A binder for this site on Corynebacterium deoxyribose-phosphate aldolase faces a mixed surface: a largely helical patch where nonpolar side chains lie among charged and polar ones. It has to cover the nonpolar part without leaving the polar groups cut off from water and unpaired. The structures and outcomes described here all come from computation, and none is measured.

Target sequence: MVLTPTRVDIPAALAQARSTGEKVVLPAGWVQPTEGLYDGATVIAAVAYPTGTSHSLIKATEARFAVQCGASEILLALDASATEENALIADIMAVREAVSEQVPVWLHEGFAGQVPQHVQDLTGARVLHVAGVGGLL

Starting minibinder: SEARDFLRELRDAFESGSGPERVRRMFSVLSRYLERLAERGEDDPEALAAAEKLFNALSDVVIAIYRKQEDGERVDMDDVEAELERLIRANN

The predicted pose of the binder on its target:
Amino acid sequence: MVLTPTRVDIPAALAQARSTGEKVVLPAGWVQPTEGLYDGATVIAAVAYPTGTSHSLIKATEARFAVQCGASEILLALDASATEENALIADIMAVREAVSEQVPVWLHEGFAGQVPQHVQDLTGARVLHVAGVGGLL
Amino acid sequence: SEARDFLRELRDAFESGSGPERVRRMFSVLSRYLERLAERGEDDPEALAAAEKLFNALSDVVIAIYRKQEDGERVDMDDVEAELERLIRANN
Repeated sequence: MVLTPTRVDIPAALAQARSTGEKVVLPAGWVQPTEGLYDGATVIAAVAYPTGTSHSLIKATEARFAVQCGASEILLALDASATEENALIADIMAVREAVSEQVPVWLHEGFAGQVPQHVQDLTGARVLHVAGVGGLL
Repeated sequence: SEARDFLRELRDAFESGSGPERVRRMFSVLSRYLERLAERGEDDPEALAAAEKLFNALSDVVIAIYRKQEDGERVDMDDVEAELERLIRANN
């Protein structure tokens, strides 16, 4: 199960995560300001959230920095208007290669219909079921 | 040079594997090269934009290799390397 707190609820969500083994999803821009508060909780950084419209190299940099600041996993937002498979592969692969192979790279569940199974297999990215990110539904 | 190192590493990645793993290794080489160029351009928007354009062009070539493999077509790395070198020079 995955917790998706608003900014004011982050401390409570981290405490719950430590207690239950649940993971916490934060917009990547909130990872640095909350660095040092995780105390064993698993934090998933939501990269390019919510629109997914930044360039692949910018997404890659955001992911790498989030991991450097203590995120353990990545949730990648894709551009919902991008239907060209090669562009999807390149976008996901830029982020996959920016972080250690030990760092899971997830795709928001809203992209499950957009990303064919063979692209998920090629890139190693998998779908994560979350209701929202940072209090957004 | 960085470009020569990139092309050599890309060829090594292609020749050392097969199937989807080959493509992943080639993307690893590509991503490292272009992230270094993008980092050097942090203070220079033109350099960053050039790195972004180059990423789009070079990633298309790598994905074309994957498509040829899926279709059972042969890939001539001498031709690929020549094309990548041309794209890198044109982006200078």

The binder meets the target with its second and third helices. Each mutant is made from, and compared with, the baseline, the best design so far.

Problem: What does F27->H do in the binder's second helix?

Solution: Predicted binding is greatly reduced. F27 rests against target A90 and M93, whereas the histidine mutant cannot be placed reliably. A smaller, polar ring probably suits this nonpolar patch poorly.

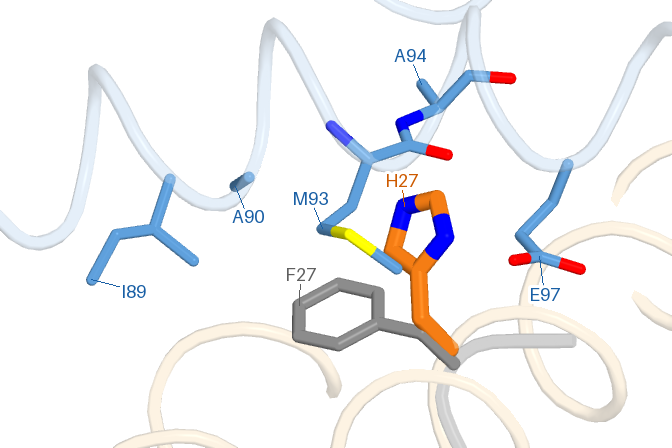
F27->H overlaid on the earlier pose near target A90 and M93, with the old side chain gray, the new one orange and target residues blue. Here and below, any dashes link polar atoms that lie close in one sampled model; the text goes by what most predictions agree on, which may be fewer bonds.

Problem: How does F55->V, in the third helix, fare?

Solution: It is predicted to destabilize the complex severely. Binder F55 spans target H55, S56, L57, A90 and A94, and with valine no dependable arrangement emerges. The short side chain likely cannot fill that space.

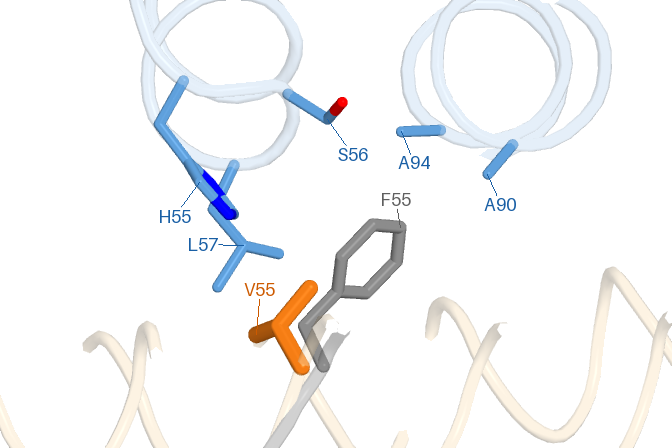
F55->V overlaid on the earlier pose, with target H55, S56, L57, A90 and A94.

Problem: What follows from S28->R in the second helix?

Solution: Predicted binding is improved, and this mutant becomes the baseline. Serine only lies against target E97, while arginine keeps that contact and forms salt bridges with E97 and E101, the likely source of the gain. Elsewhere, binder E52 gains hydrogen bonds to the backbone of target S56 and L57, while binder F55 and N56 let go of target H55.

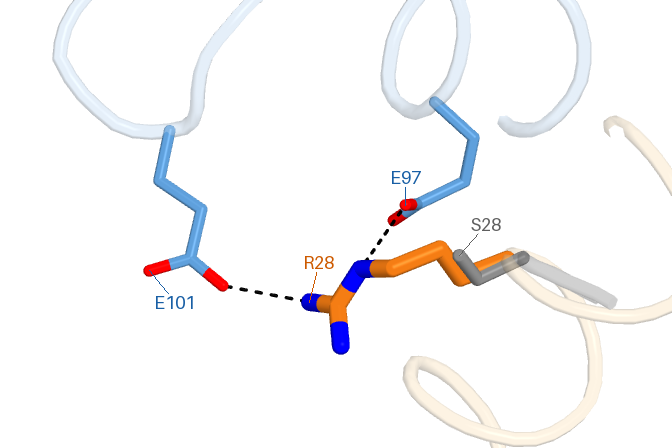
S28->R beside target E97 and E101.

Problem: What happens with R28->M?

Solution: The modelled interaction gets much weaker, and the binder's placement becomes uncertain. Methionine is long and flexible but has no charge to pair with target E97 and E101.

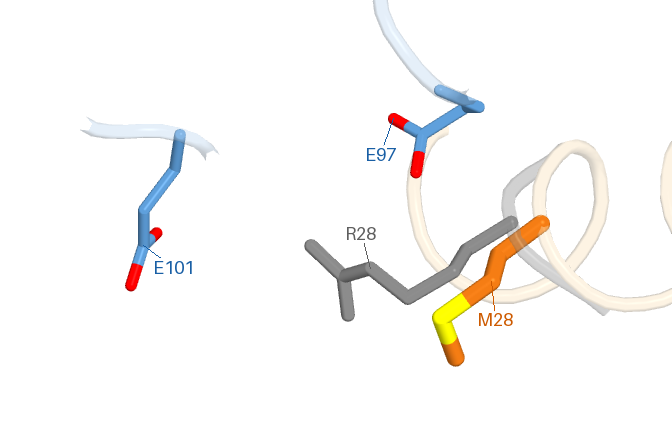
R28->M beside target E97 and E101.

Problem: And with R28->I?

Solution: This is expected to hurt badly, again leaving no trustworthy pose. Since the original serine supports a complex without those salt bridges, a bulky nonpolar group beside the target's acids is probably a liability in itself.

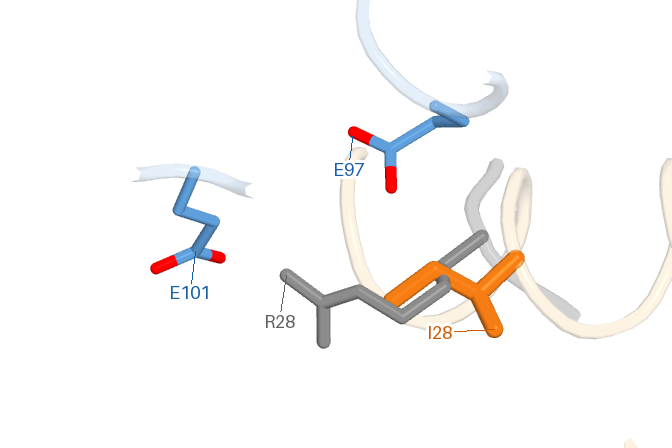
R28->I beside target E97 and E101.

Problem: What is the effect of S59->G in the third helix?

Solution: It is predicted to be damaging. Serine grazes target A90, glycine makes no lasting contact, and binder D60 loses a hydrogen bond to target N86. Glycine's flexibility may also loosen the helix.

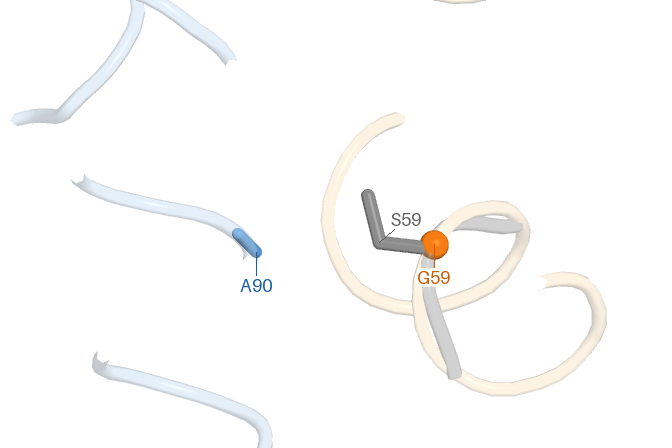
S59->G near target A90.

Problem: How does R28->Q compare with the baseline?

Solution: Predicted binding is reduced, though less drastically than with methionine or isoleucine. Glutamine only brushes target E97, and the salt bridges are gone. Polarity seems to limit the harm without replacing the positive charge.

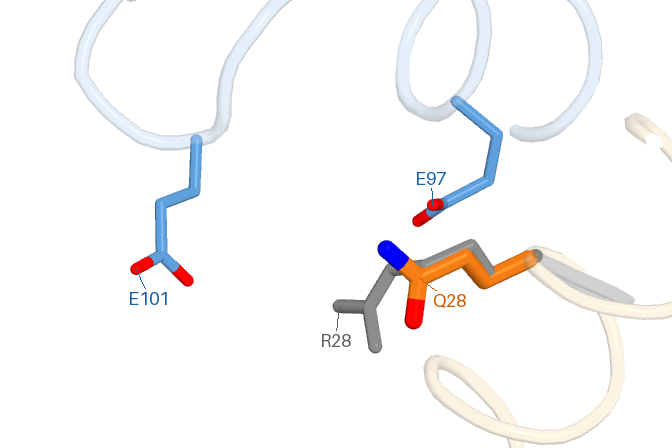
R28->Q beside target E97 and E101.

Problem: What does E52->D do in the third helix?

Solution: Predicted binding is essentially unchanged, so glutamate stays. Aspartate keeps the hydrogen bonds to the backbone of target S56 and L57, adds one to target H55, and leans on L57 instead of S56. Either acid appears to serve.

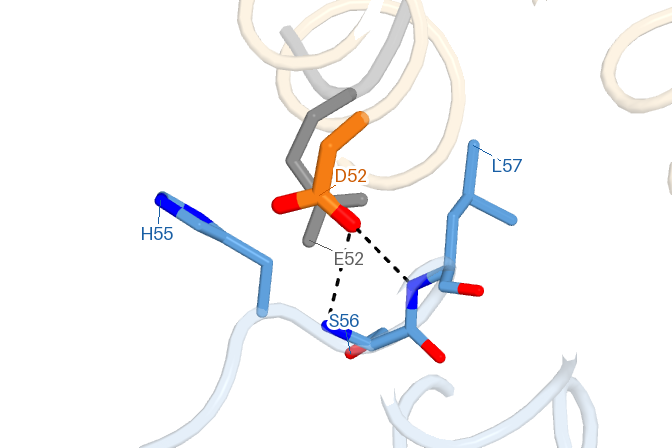
E52->D with target H55, S56 and L57.

Problem: What about E52->H?

Solution: The modelled interaction gets weaker. Histidine lies against target H55, L57 and I58 and makes a backbone hydrogen bond with H55, but the bonds to the S56 and L57 backbone disappear. Binder N56 regains target H55, while binder D60 loses target N86. The new contacts apparently do not make up for losing the acid.

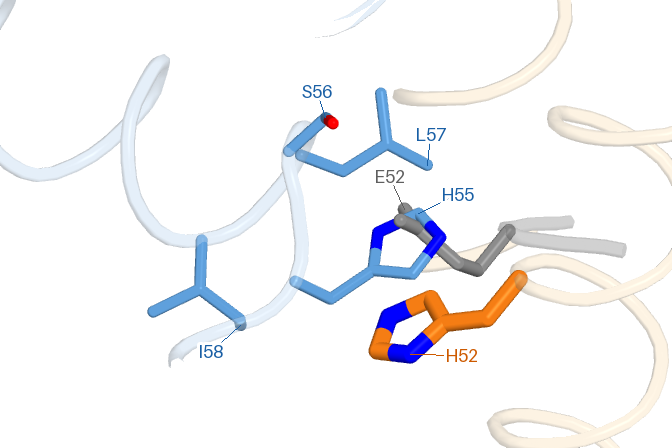
E52->H with target H55, S56, L57 and I58.

Problem: How does Y66->K, later in the third helix, turn out?

Solution: It is predicted to be very damaging. Tyrosine covers target L122, and the lysine mutant has no convincing placement. A slender, charged side chain is probably a poor substitute for a broad ring against leucine.

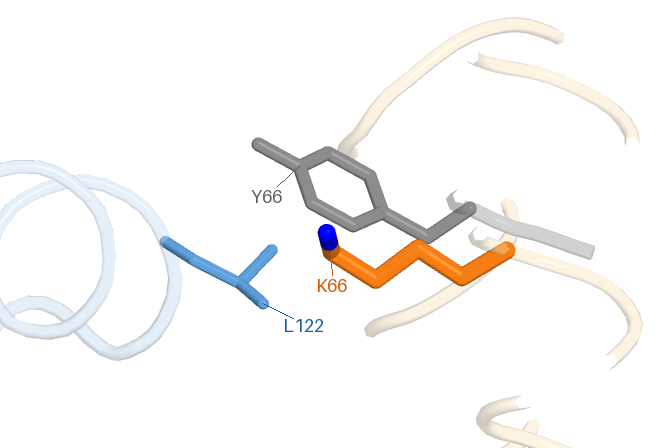
Y66->K near target L122.

Problem: What comes of E35->R in the second helix?

Solution: The charge reversal is predicted to be tolerated, with no gain, and is not kept. Glutamate's salt bridge to target R64 gives way to an arginine that lies against R64 despite the like charge and hydrogen-bonds to the backbone of target E97. Binder F55 and N56 regain target H55, while binder E52 releases target S56 and L57. These changes may roughly cancel.

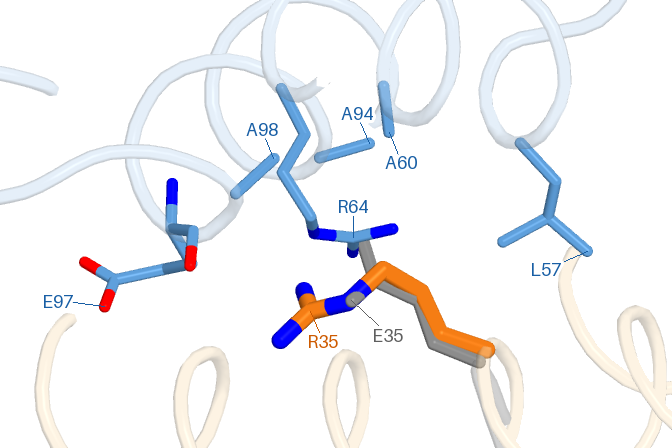
E35->R with target R64 and E97.

Problem: What does R24->M do in the same helix?

Solution: Predicted binding drops sharply, and no reliable pose remains. Arginine lies along target M93 and hydrogen-bonds to the backbone of target D121 and L122. Methionine could offer a similar nonpolar surface but cannot donate those bonds, which suggests that they matter.

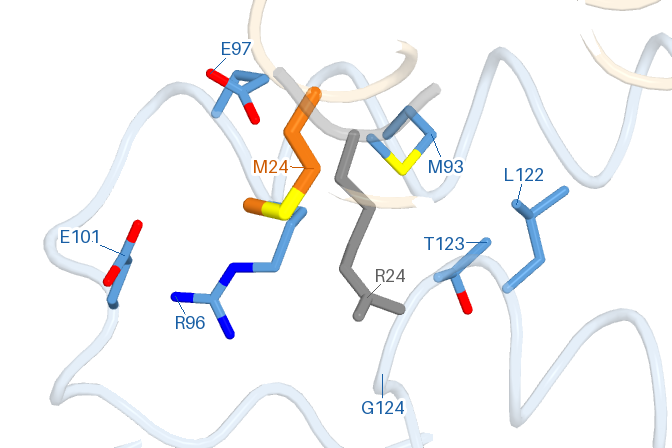
R24->M with target M93 and L122.

Problem: How does F27->I fare?

Solution: It is predicted to destabilize the complex greatly. In this baseline F27 covers target I89, A90 and M93, while the mutant's position is unresolved. Taken with the histidine result, this suggests a need for a large nonpolar ring, beyond hydrophobicity alone.

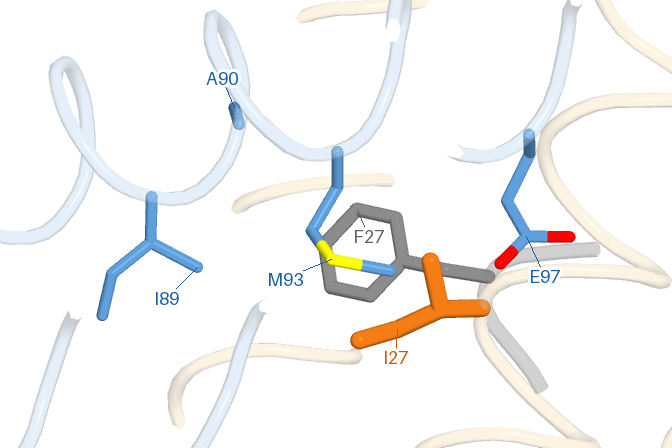
F27->I overlaid on the earlier pose, with target I89, A90 and M93.

Problem: What is the result of F55->L?

Solution: This is expected to hurt, though less than valine. Phenylalanine reaches target S56, L57, A90 and A94, but leucine retains only L57. The position seems to need enough length to span both target helices.

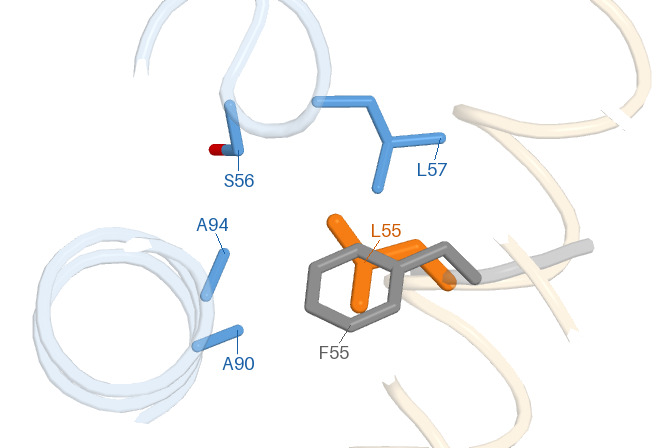
F55->L with target S56, L57, A90 and A94.

Problem: And of F55->Y?

Solution: The modelled interaction gets much stronger, and the mutation joins the baseline. Tyrosine keeps the ring's contacts, also touches target H55, and hydrogen-bonds to the backbone of target A90. Binder E52 trades target S56 and L57 for a backbone hydrogen bond with target H55, and binder N56 bonds to that histidine too. Similar shifts bring no gain with E35->R, so the new hydroxyl is the likelier cause.

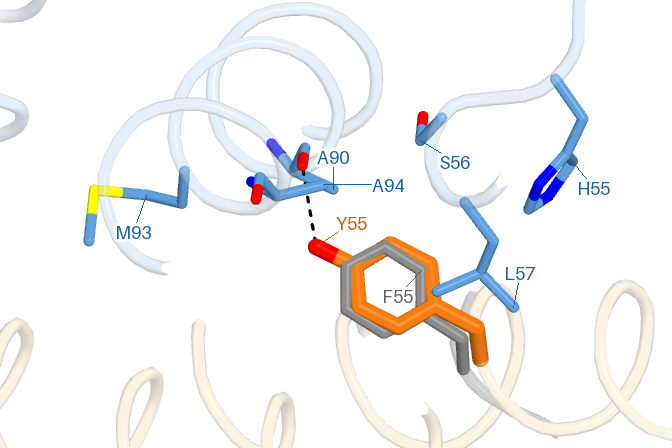
F55->Y with target H55, S56, L57, A90 and A94.

Problem: What does the neighboring N56->D do?

Solution: It is predicted to be advantageous and is carried into the baseline. Aspartate keeps asparagine's hydrogen bond to target H55 and also settles against that residue. A carboxylate may be the better partner for the histidine ring, especially if the ring carries some positive charge.

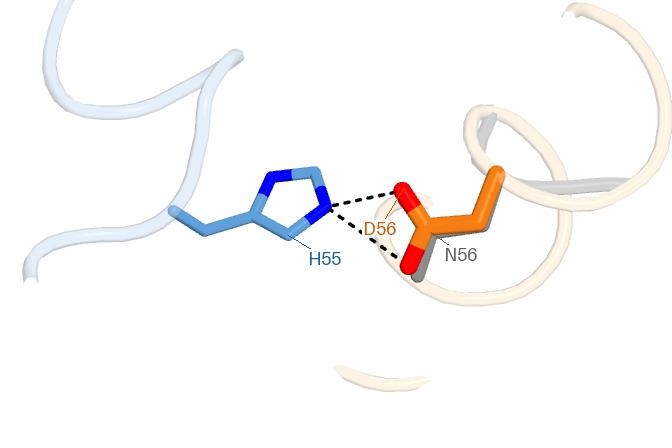
N56->D beside target H55.

Problem: What happens with S31->A in the second helix?

Solution: Predicted binding is reduced. Serine sits snugly against target E97, whereas alanine scarcely reaches it. The hydroxyl may supply useful bulk and polarity beside the acid, although no hydrogen bond is evident.

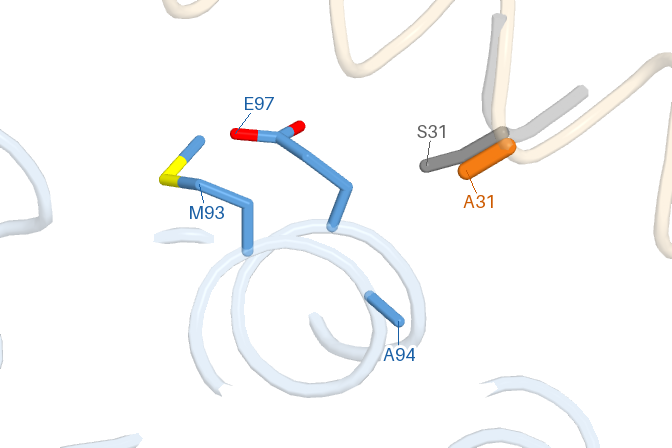
S31->A with target M93, A94 and E97.

Problem: How does E52->L turn out?

Solution: It is predicted to destabilize the complex. Leucine preserves glutamate's contact and backbone hydrogen bond with target H55 and adds contact with target L57, but binder L48 loses target I58. These contacts explain the result only partly; the missing negative charge may matter, as with histidine.

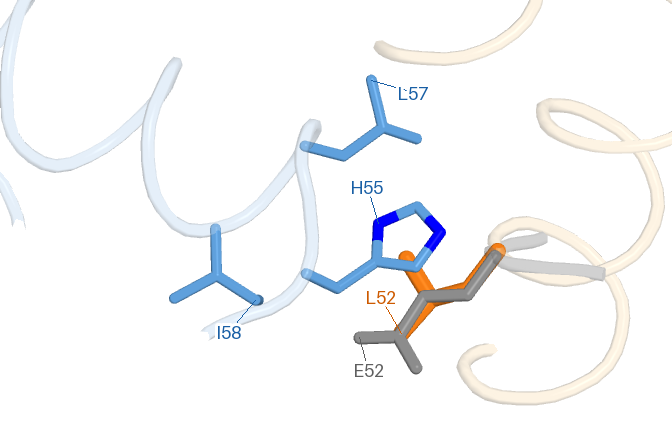
E52->L with target H55, L57 and I58.

Problem: What is the effect of R67->Y in the third helix?

Solution: Predicted binding is about the same, and arginine stays. Its salt bridge to target E85 and hydrogen bond to target N86 are replaced by tyrosine's hydrogen bond to E85. Binder E39 gains a salt bridge to target R64, which may offset the loss.

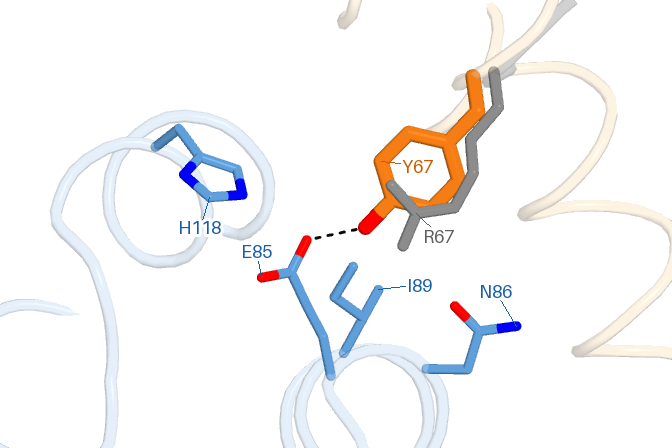
R67->Y with target E85 and N86.

The best design overall carries S28->R + F55->Y + N56->D, and its predicted binding is greatly improved over the start, with a confidently modelled interface.

Final sequence: SEARDFLRELRDAFESGSGPERVRRMFRVLSRYLERLAERGEDDPEALAAAEKLYDALSDVVIAIYRKQEDGERVDMDDVEAELERLIRANN

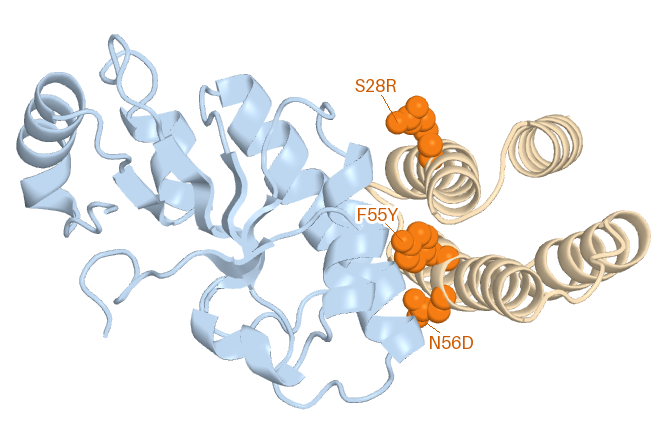
The whole final complex, with the target pale blue, the binder pale orange and the side chains that differ from the start as orange spheres.

For this target, the predictions favor aromatic rings over the nonpolar patches: binder F27 on target I89, A90 and M93, binder Y66 on target L122, and above all binder Y55, which spans target L57, A90 and A94 and hydrogen-bonds to the A90 backbone. Around these, they favor binder R24 for the backbone of target D121 and L122, R28 for target E97 and E101, and S31 beside target E97. Acids at binder positions 52 and 56 suit the region around target H55. Binder positions 35 and 67 appear more forgiving, each accepting the one substitution tried.

The predictions argue against smaller or nonaromatic side chains at binder positions 27 and 55, lysine at 66, methionine at 24, and neutral replacements for R28, especially nonpolar ones. They also disfavor removing the acid at binder position 52 or trimming S31 to alanine or S59 to glycine.